Researcher: The target is a sugar transferase.

Target sequence: MDPQYYEFKSLCKDNSNKMIVFNKDYLDLKKQFIQAMMNNSNIRIKNNGIKYFYNEKLNETFTYYDIKDTIKSEKRNGNIITIVYDKKYKKMPKPFATYIRYKYENDGVFLRGDEGSGLYFTYEEVFTCSYFDNFK

Starting nanobody: QVQLVESGGGLVQPGGSLRLSCAASGSISSLYEMGWYRQAPGEQRESVASMDSGGITEYADSVKGRFTISRDNAKNTVALQMNSLKPEDTAVYYCHALKKRGYYYKEYWGQGTQVTVSS

Structure prediction before any mutation:
């Protein structure tokens, strides 16, 4: 039993919805695009097949790939990996948001059980925290 | 526990096509996302394509327009259609899945299938 597994679970719980937002208008662009795709409205298609929409407030034509998450830093402490991500829009030099993602990687031999399956061995456990991905 | 089994890798000439398939089995009812990663020798493993349970896809910039991910929920498989293959696509391709467990996901990985693009 690895104490860092329980530390990891606690980190995920405490940080599951935490994002530092410097400019909400760019964060809302992705939400608006996803909603438009789900509602099949306000989505246009360029000649090359790329889907886009126009945001009047920002005077911006947005494609899904215009927002990129880039790694600002990554640290490993034992089995816990802490990754800081920046969200950037296009080639703008400053990010509009930042957030932390935790991963747990434990390479070894493990005896595990789950409901209905009984006991089994595994060689690697890899977990990542659930964040902001709107997985309703 | 979830098991992922890839198939469809091989040797192909530049400009050719391959279709990778990944079958998921085990406790699969709560799989959130399935997708593909690749790793060339001496390189870091990189995401290639993914699809969530709602059908939203994401692709690496280097494969957009050439690769298409699809998912058959009835068979619990995910496929990657790879067209216009280039030598730089040569890598071991890994099936990847996420299973939601409250505030975190358990990641599952296949053992990988080799794709080689060479004349």
């Amino acid at each position: 039993m690895d104490p860092q597994y329980y530390e990891f679970k606690s980190l995920c719980k405490d940080n599951s919805n935490k994002m530092i937002v410097f400019n909400k208008d760019y964060l809302d662009l992705k939400k608006q695009f996803i909603q438009a795709m789900m509602n099949n409205s306000n989505i246009r298609i360029k000649n090359n097949g790329i889907k886009y929409f126009y945001n009047e407030k920002l005077n911006e034509t947005f494609t899904y790939y215009d927002i990129k998450d880039t790694i600002k830093s990554e640290k490993r402490n034992g089995n816990i990996i802490t990754i800081v991500y920046d969200k950037k829009y296009k080639k703008m030099p400053k990010p509009f948001a930042t957030y932390i993602r935790y991963k747990y990687e434990n390479d070894g031999v493990f005896l595990r059980g789950d409901e209905g399956s009984g006991l089994y061995f595994t060689y690697e456990e890899v977990f990542t925290c659930s964040y902001f991905d709107n997985f309703k | 526990q979830v098991q992922l089994v890839e198939s469809g890798g091989g040797l192909v000439q530049p400009g050719g096509s391959l279709r990778l398939s990944c079958a998921a089995s085990g406790s699969i009812s709560s799989l959130y996302e399935m997708g593909w990663y690749r790793q060339a020798p001496g390189e870091q493993r990189e995401s290639v394509a993914s699809m969530d349970s709602g059908g939203i896809t994401e692709y690496a910039d280097s494969v957009k327009g050439r690769f298409t991910i699809s998912r058959d929920n009835a068979k619990n498989t995910v496929a990657l259609q790879m067209n216009s293959l280039k030598p730089e696509d040569t890598a071991v391709y890994y099936c990847h899945a996420l299973k939601k467990r409250g505030y975190y996901y358990k990641e599952y990985w296949g053992q990988g299938t080799q794709v080689t693009v060479s004349s």

Modeller: Every structure and binding outcome here is predicted from modelled complexes, not measured.

Researcher: Numbering sequentially along each chain, judge K106F in the binder's CDR3. Does binding drop?

Modeller: Yes, predicted binding drops sharply. K106 lies against target F127, and with phenylalanine there the binder finds no reliable pose. Pairing two rings sounds attractive, but the lysine's flexibility or charge may matter more. K106 stays.

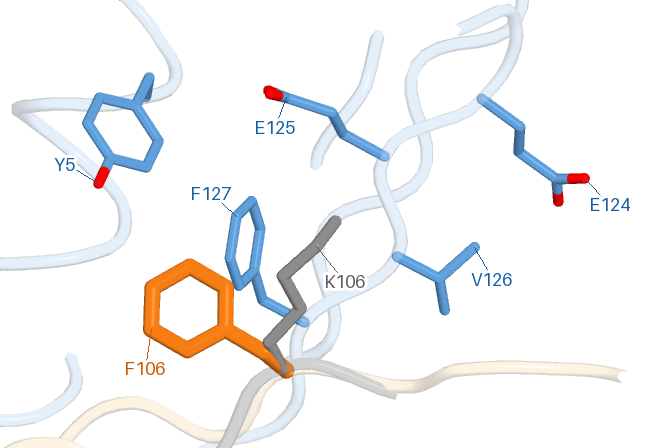
K106F on the earlier pose near target E125, V126 and F127, with the old side chain gray, the new one orange and the target's residues blue. In every panel, a dashed line is a polar contact in that particular model; the text counts only contacts that most of the models share.

Researcher: Does Y59I in CDR2 make this a better binder?

Modeller: No, it is predicted to be no different. Y59 only grazes target Y65, so there is probably little to lose. Isoleucine makes no lasting contact, while binder Y32 picks up target K136. The starting design remains the running best.

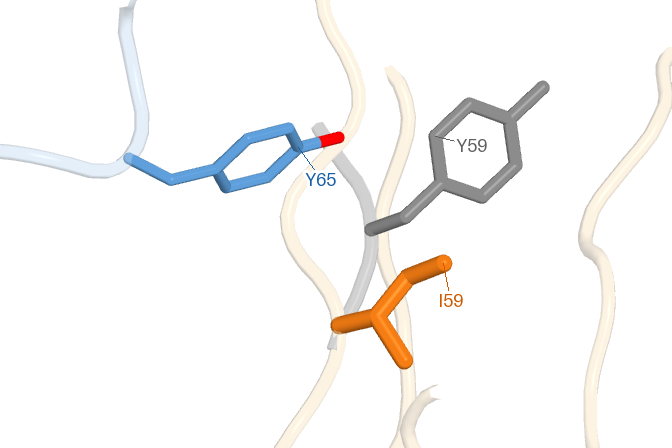
Y59I beside target Y65.

Researcher: Tell me what S27T+I56R, in CDR1 and CDR2, does to affinity.

Modeller: It leaves predicted affinity about unchanged. S27 brushes target D114 and S117, and I56 brushes target Y64. Neither replacement holds a contact, which suggests both positions are peripheral in this pose. Neither is kept.

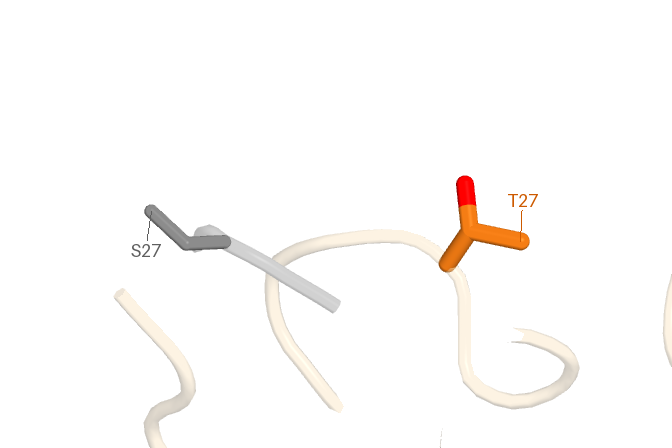
S27T, with the old binder laid onto the new pose and no target residue close enough to draw.

Researcher: Does L98S in CDR3 leave affinity intact?

Modeller: Yes, predicted affinity is intact. The faint contact with target T128 goes and the pose shifts. Binder K100 gains a salt bridge to target D133, while binder E107 loses its bridge to target K103 and trades packing on T128 for a hydrogen bond. These changes may cancel, and L98 stays.

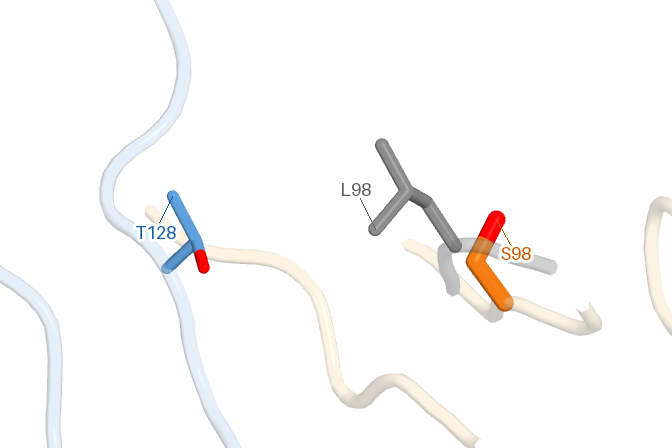
L98S beside target T128.

Researcher: Frankly, is Y104R in CDR3 bad news for binding?

Modeller: Yes, predicted binding suffers badly. Y104 hydrogen-bonds to target Y5 and nestles against F8, K9, C12 and F127. With arginine, no convincing complex forms. This largely nonpolar patch seems to suit the tyrosine's ring and hydroxyl, whereas arginine would bring positive charge close to K9. Y104 stays.

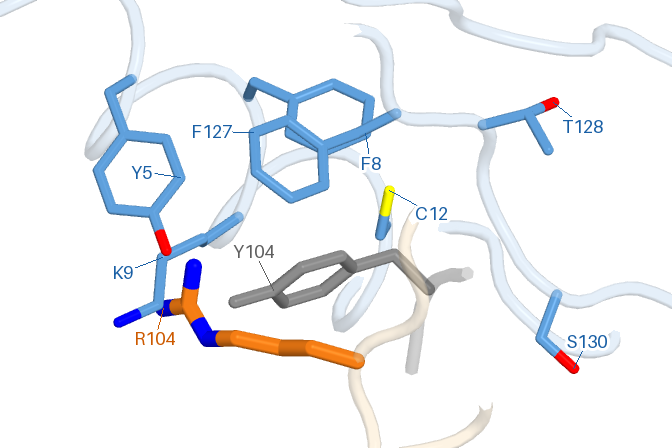
Y104R on the earlier pose, among target Y5, F8, K9, C12 and F127.

Researcher: Judge I56L+L98S, in CDR2 and CDR3. Does binding fall?

Modeller: No, it holds steady in the prediction. The light contacts with target Y64 and T128 vanish and the pose moves. Binder E58, D61 and K64 lose interactions with target Y64, K68 and Y65 respectively, while binder Q1 gains target Y123 and E107 hydrogen-bonds to T128. That flank appears to tolerate rearrangement. The running best is unchanged.

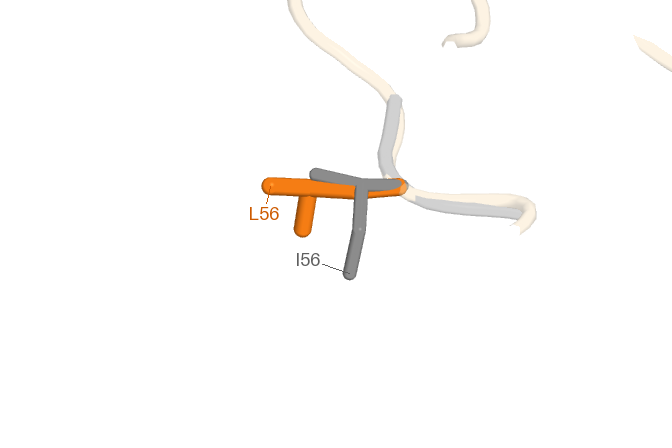
I56L, with the old binder laid onto the new pose and no target residue within drawing range.

Researcher: Does S27D+I56T+Y104R, one substitution in each CDR, improve the binder?

Modeller: No, it is predicted to be far worse, with no dependable pose. S27 and I56 have only marginal contacts to give up. Y104R does comparable damage alone, so removing the tyrosine from the target's F8 and F127 patch could explain it all. None is kept.

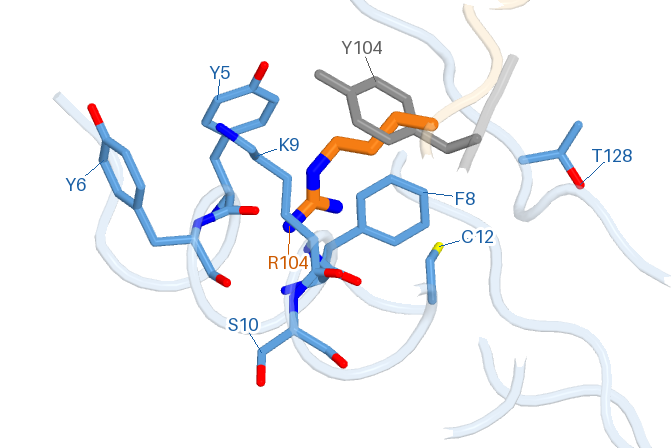
Y104R on the earlier pose, near target Y5, F8, K9 and C12.

Researcher: What does Y32F in CDR1, with Y104N+Y105R in CDR3, do to affinity?

Modeller: It lowers predicted affinity greatly, and the binder no longer docks convincingly. Y32 has no stable contact, but Y105 pairs its backbone with target T128, lies along T128 to S130 and hydrogen-bonds to S130. Asparagine is probably too small and polar to replace Y104, though the three effects cannot be separated. All are discarded.

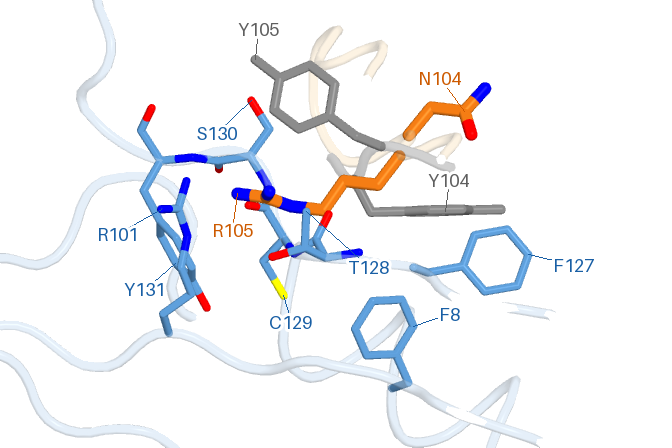
Y104N+Y105R on the earlier pose, near target F8, F127, T128 and S130.

Researcher: Does affinity survive Y103G+Y105F+K106V, all in CDR3?

Modeller: No, predicted affinity falls steeply and no trustworthy pose remains. Y103 rests on target C12 and K13 and pairs its backbone with S130. Glycine removes that side chain and may loosen the loop, F105 lacks a hydroxyl for S130, and V106 again replaces the lysine with something nonpolar. Any could contribute, and none carries forward.

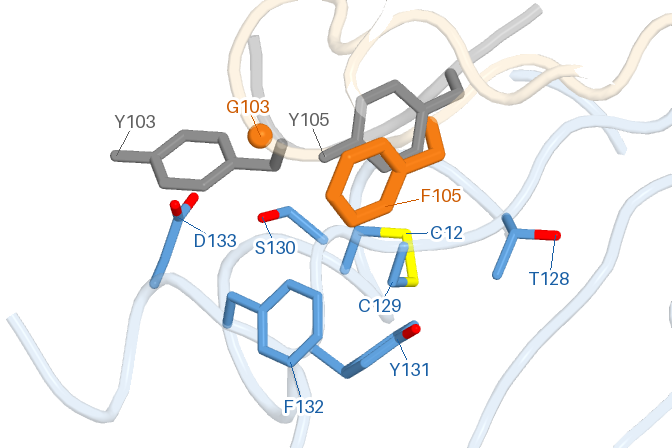
Y103G+Y105F near target C12, T128, C129 and S130.

Researcher: Is E58M+Y59I in CDR2 bad news for binding?

Modeller: No, the predicted news is neutral. M58 still packs against target Y64 but gives up the glutamate's hydrogen bond. I59 settles against target Y65, and binder Y104 loses touch with target C12. Nonpolar packing seems an adequate replacement here, but no better, so the running best stands.

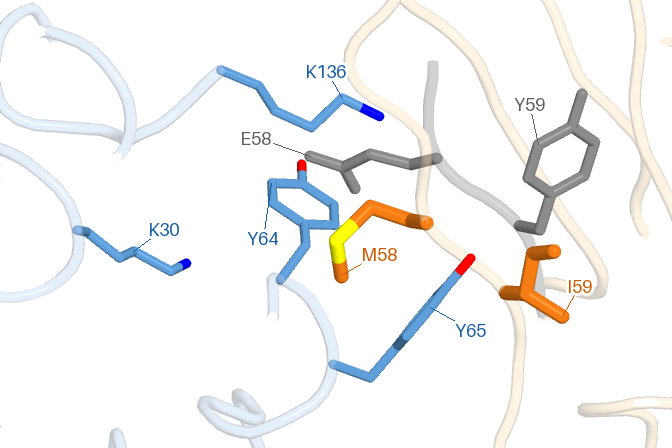
E58M+Y59I beside target Y64 and Y65.

Researcher: Judge E107H in CDR3. Does binding weaken?

Modeller: No, predicted binding climbs. E107 has a salt bridge to target K103, pairs its backbone with V126 and packs on V126 and T128. Histidine gives up the bridge but keeps the rest, adding contact with F127 and a hydrogen bond to T128. Binder Y104 and Y105 lose packing on target C12 and T128 respectively. A polar ring fitted to the strand is apparently worth more than an exposed charge pair. This becomes the running best.

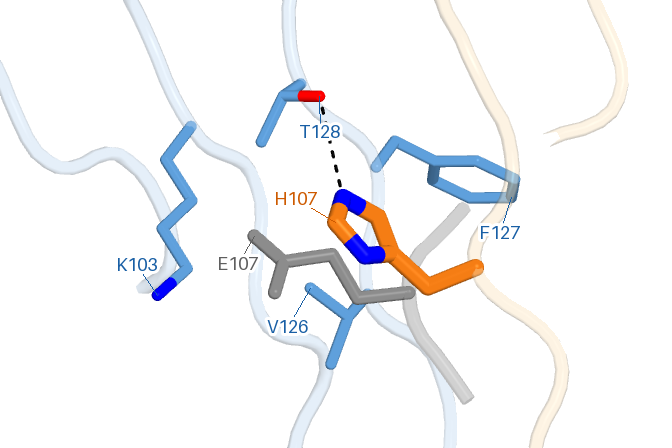
E107H with target K103, V126, F127 and T128.

Researcher: Does T57W in CDR2, with Y103E+Y105H in CDR3, make a better binder?

Modeller: Yes, it is predicted to. T57 only skims target Y65, whereas W57 leans on Y64 and hydrogen-bonds to it through the backbone. E103 keeps the tyrosine's contacts with target C12, K13 and S130 and adds a salt bridge to K9. H105 keeps the backbone pairing with T128 and exchanges contact with C129 for a hydrogen bond to D133. Binder Y32 also reaches D133, and binder E58 bridges to target K30. Better matching of charge and shape probably helps, but no single substitution can take the credit. All three join the running best.

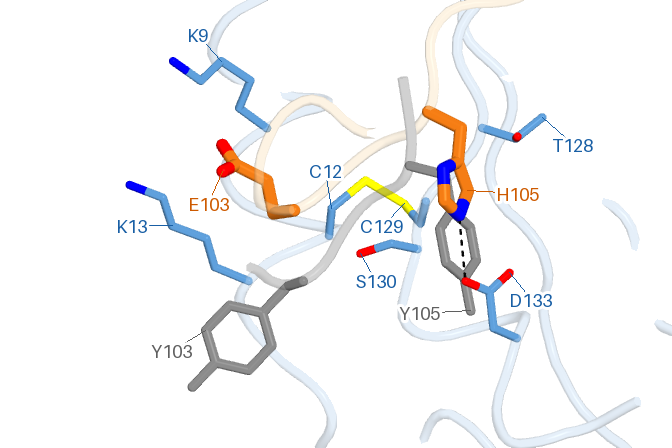
Y103E+Y105H with target K9, K13, T128, S130 and D133.

Researcher: Tell me what Y59T+L98M, in CDR2 and CDR3, does to affinity.

Modeller: It raises predicted affinity. Neither old residue has a steady contact in the running best. T59 just reaches target Y65, and M98 just reaches R101 and T128, which hardly explains the gain. Binder W57 now hydrogen-bonds to Y65, so the benefit may be indirect. Both are carried forward.

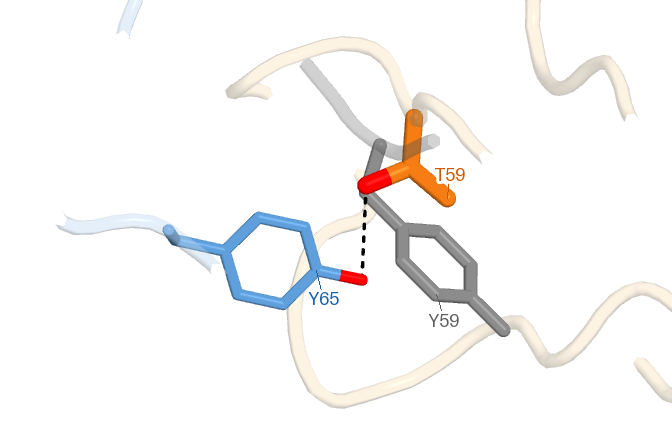
Y59T beside target Y65.

Researcher: Does T59S+H107P, in CDR2 and CDR3, leave affinity intact?

Modeller: No, predicted affinity plunges and the pose becomes unreliable. T59 has only its slight contact with target Y65, but H107 is paired with the target strand at V126. Proline has no backbone NH to donate and cannot reproduce the histidine's hydrogen bond to T128. It is the likelier cause, though not isolated here. Both are dropped.

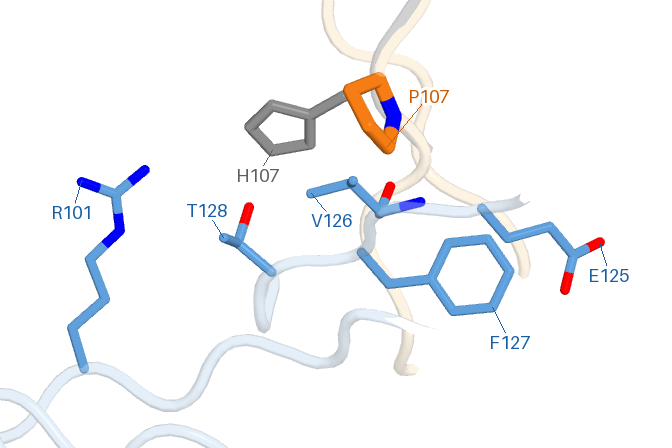
H107P on the earlier pose, beside target V126, F127 and T128.

Researcher: Is G55D in CDR2 bad news for binding?

Modeller: Yes, predicted binding suffers heavily. G55 sits just within reach of target I34, and aspartate makes no lasting contact. Binder I56 gains target Y64, but W57 loses its hold on both I34 and Y64. The loop may need glycine's small size or backbone freedom to place the tryptophan, and a charge is a poor neighbour for I34. G55 stays.

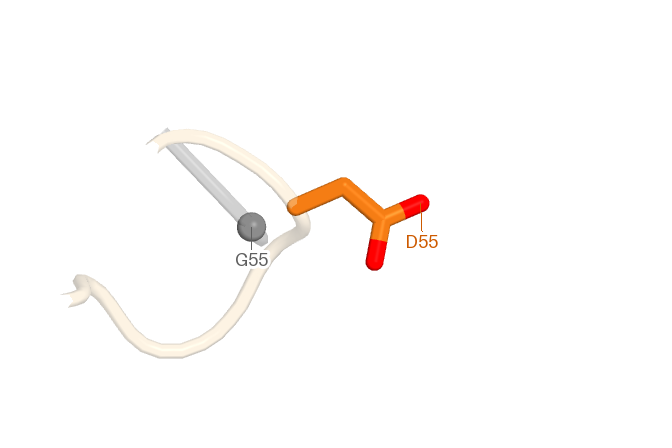
G55D, with the old binder laid onto the new pose and no target residue near enough to draw.

Researcher: Judge G54V in CDR2, with E103R+Y104W in CDR3. Does binding drop?

Modeller: Yes, predicted binding drops a long way, with no credible pose. Valine adds bulk where G54 grazes target I34. Arginine puts a positive charge where E103 bridges to target K9, and tryptophan is larger than Y104 and lacks its hydroxyl for target Y5. Each is a plausible cause, and none is kept.

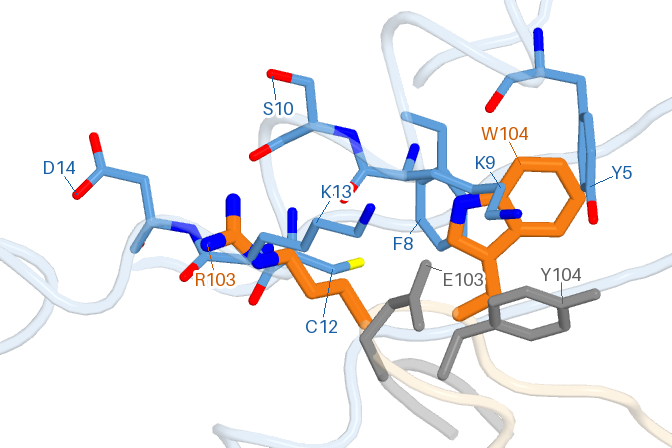
E103R+Y104W on the earlier pose, near target Y5, F8, K9 and K13.

Researcher: Which design comes out best overall?

Modeller: The one carrying T57W+Y59T+L98M+Y103E+Y105H+E107H. It is predicted to bind far better than the starting nanobody, with a confidently modelled interface.

Final sequence: QVQLVESGGGLVQPGGSLRLSCAASGSISSLYEMGWYRQAPGEQRESVASMDSGGIWETADSVKGRFTISRDNAKNTVALQMNSLKPEDTAVYYCHAMKKRGEYHKHYWGQGTQVTVSS

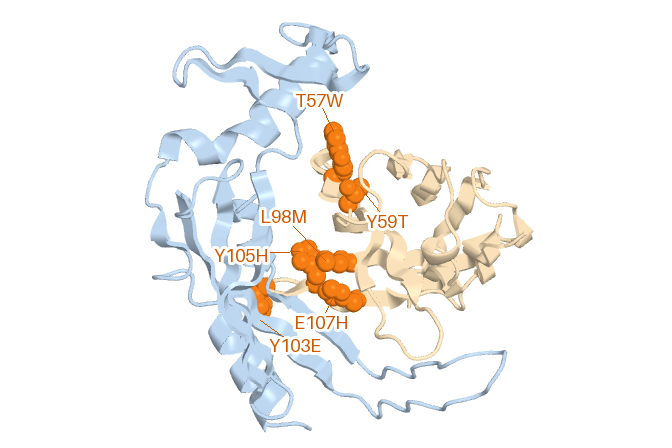
The whole final complex, with the target pale blue, the binder pale orange and the side chains that differ from the start as orange spheres.

Researcher: So what does this target want from a binder?

Modeller: The predictions favor a CDR3 whose backbone pairs with target V126, T128 and S130, through binder positions 107, 105 and 103. They favor tyrosine at 104 for the patch around target Y5, F8 and F127, and lysine at 106, which in the final design lies on F127 and bridges to E125. Histidine at 107 helps on its own. Glutamate at 103, facing target K9, and histidine at 105, facing D133, are favored as part of a combination.

On the other flank, they favor tryptophan at binder 57 against target I34, Y64 and Y65, also introduced in combination, with glycine kept at 55. Acidic binder residues meet the target's lysines: E58 pairs with K30, D61 with K68, and E33 and D52 with K136. Binder positions 27, 56, 59 and 98 look more tolerant.

The clearest things to avoid are arginine at 104, phenylalanine at 106 and aspartate at 55. Proline at 107, arginine at 103 and added bulk at 54 are also suspect, though each appears only alongside other substitutions.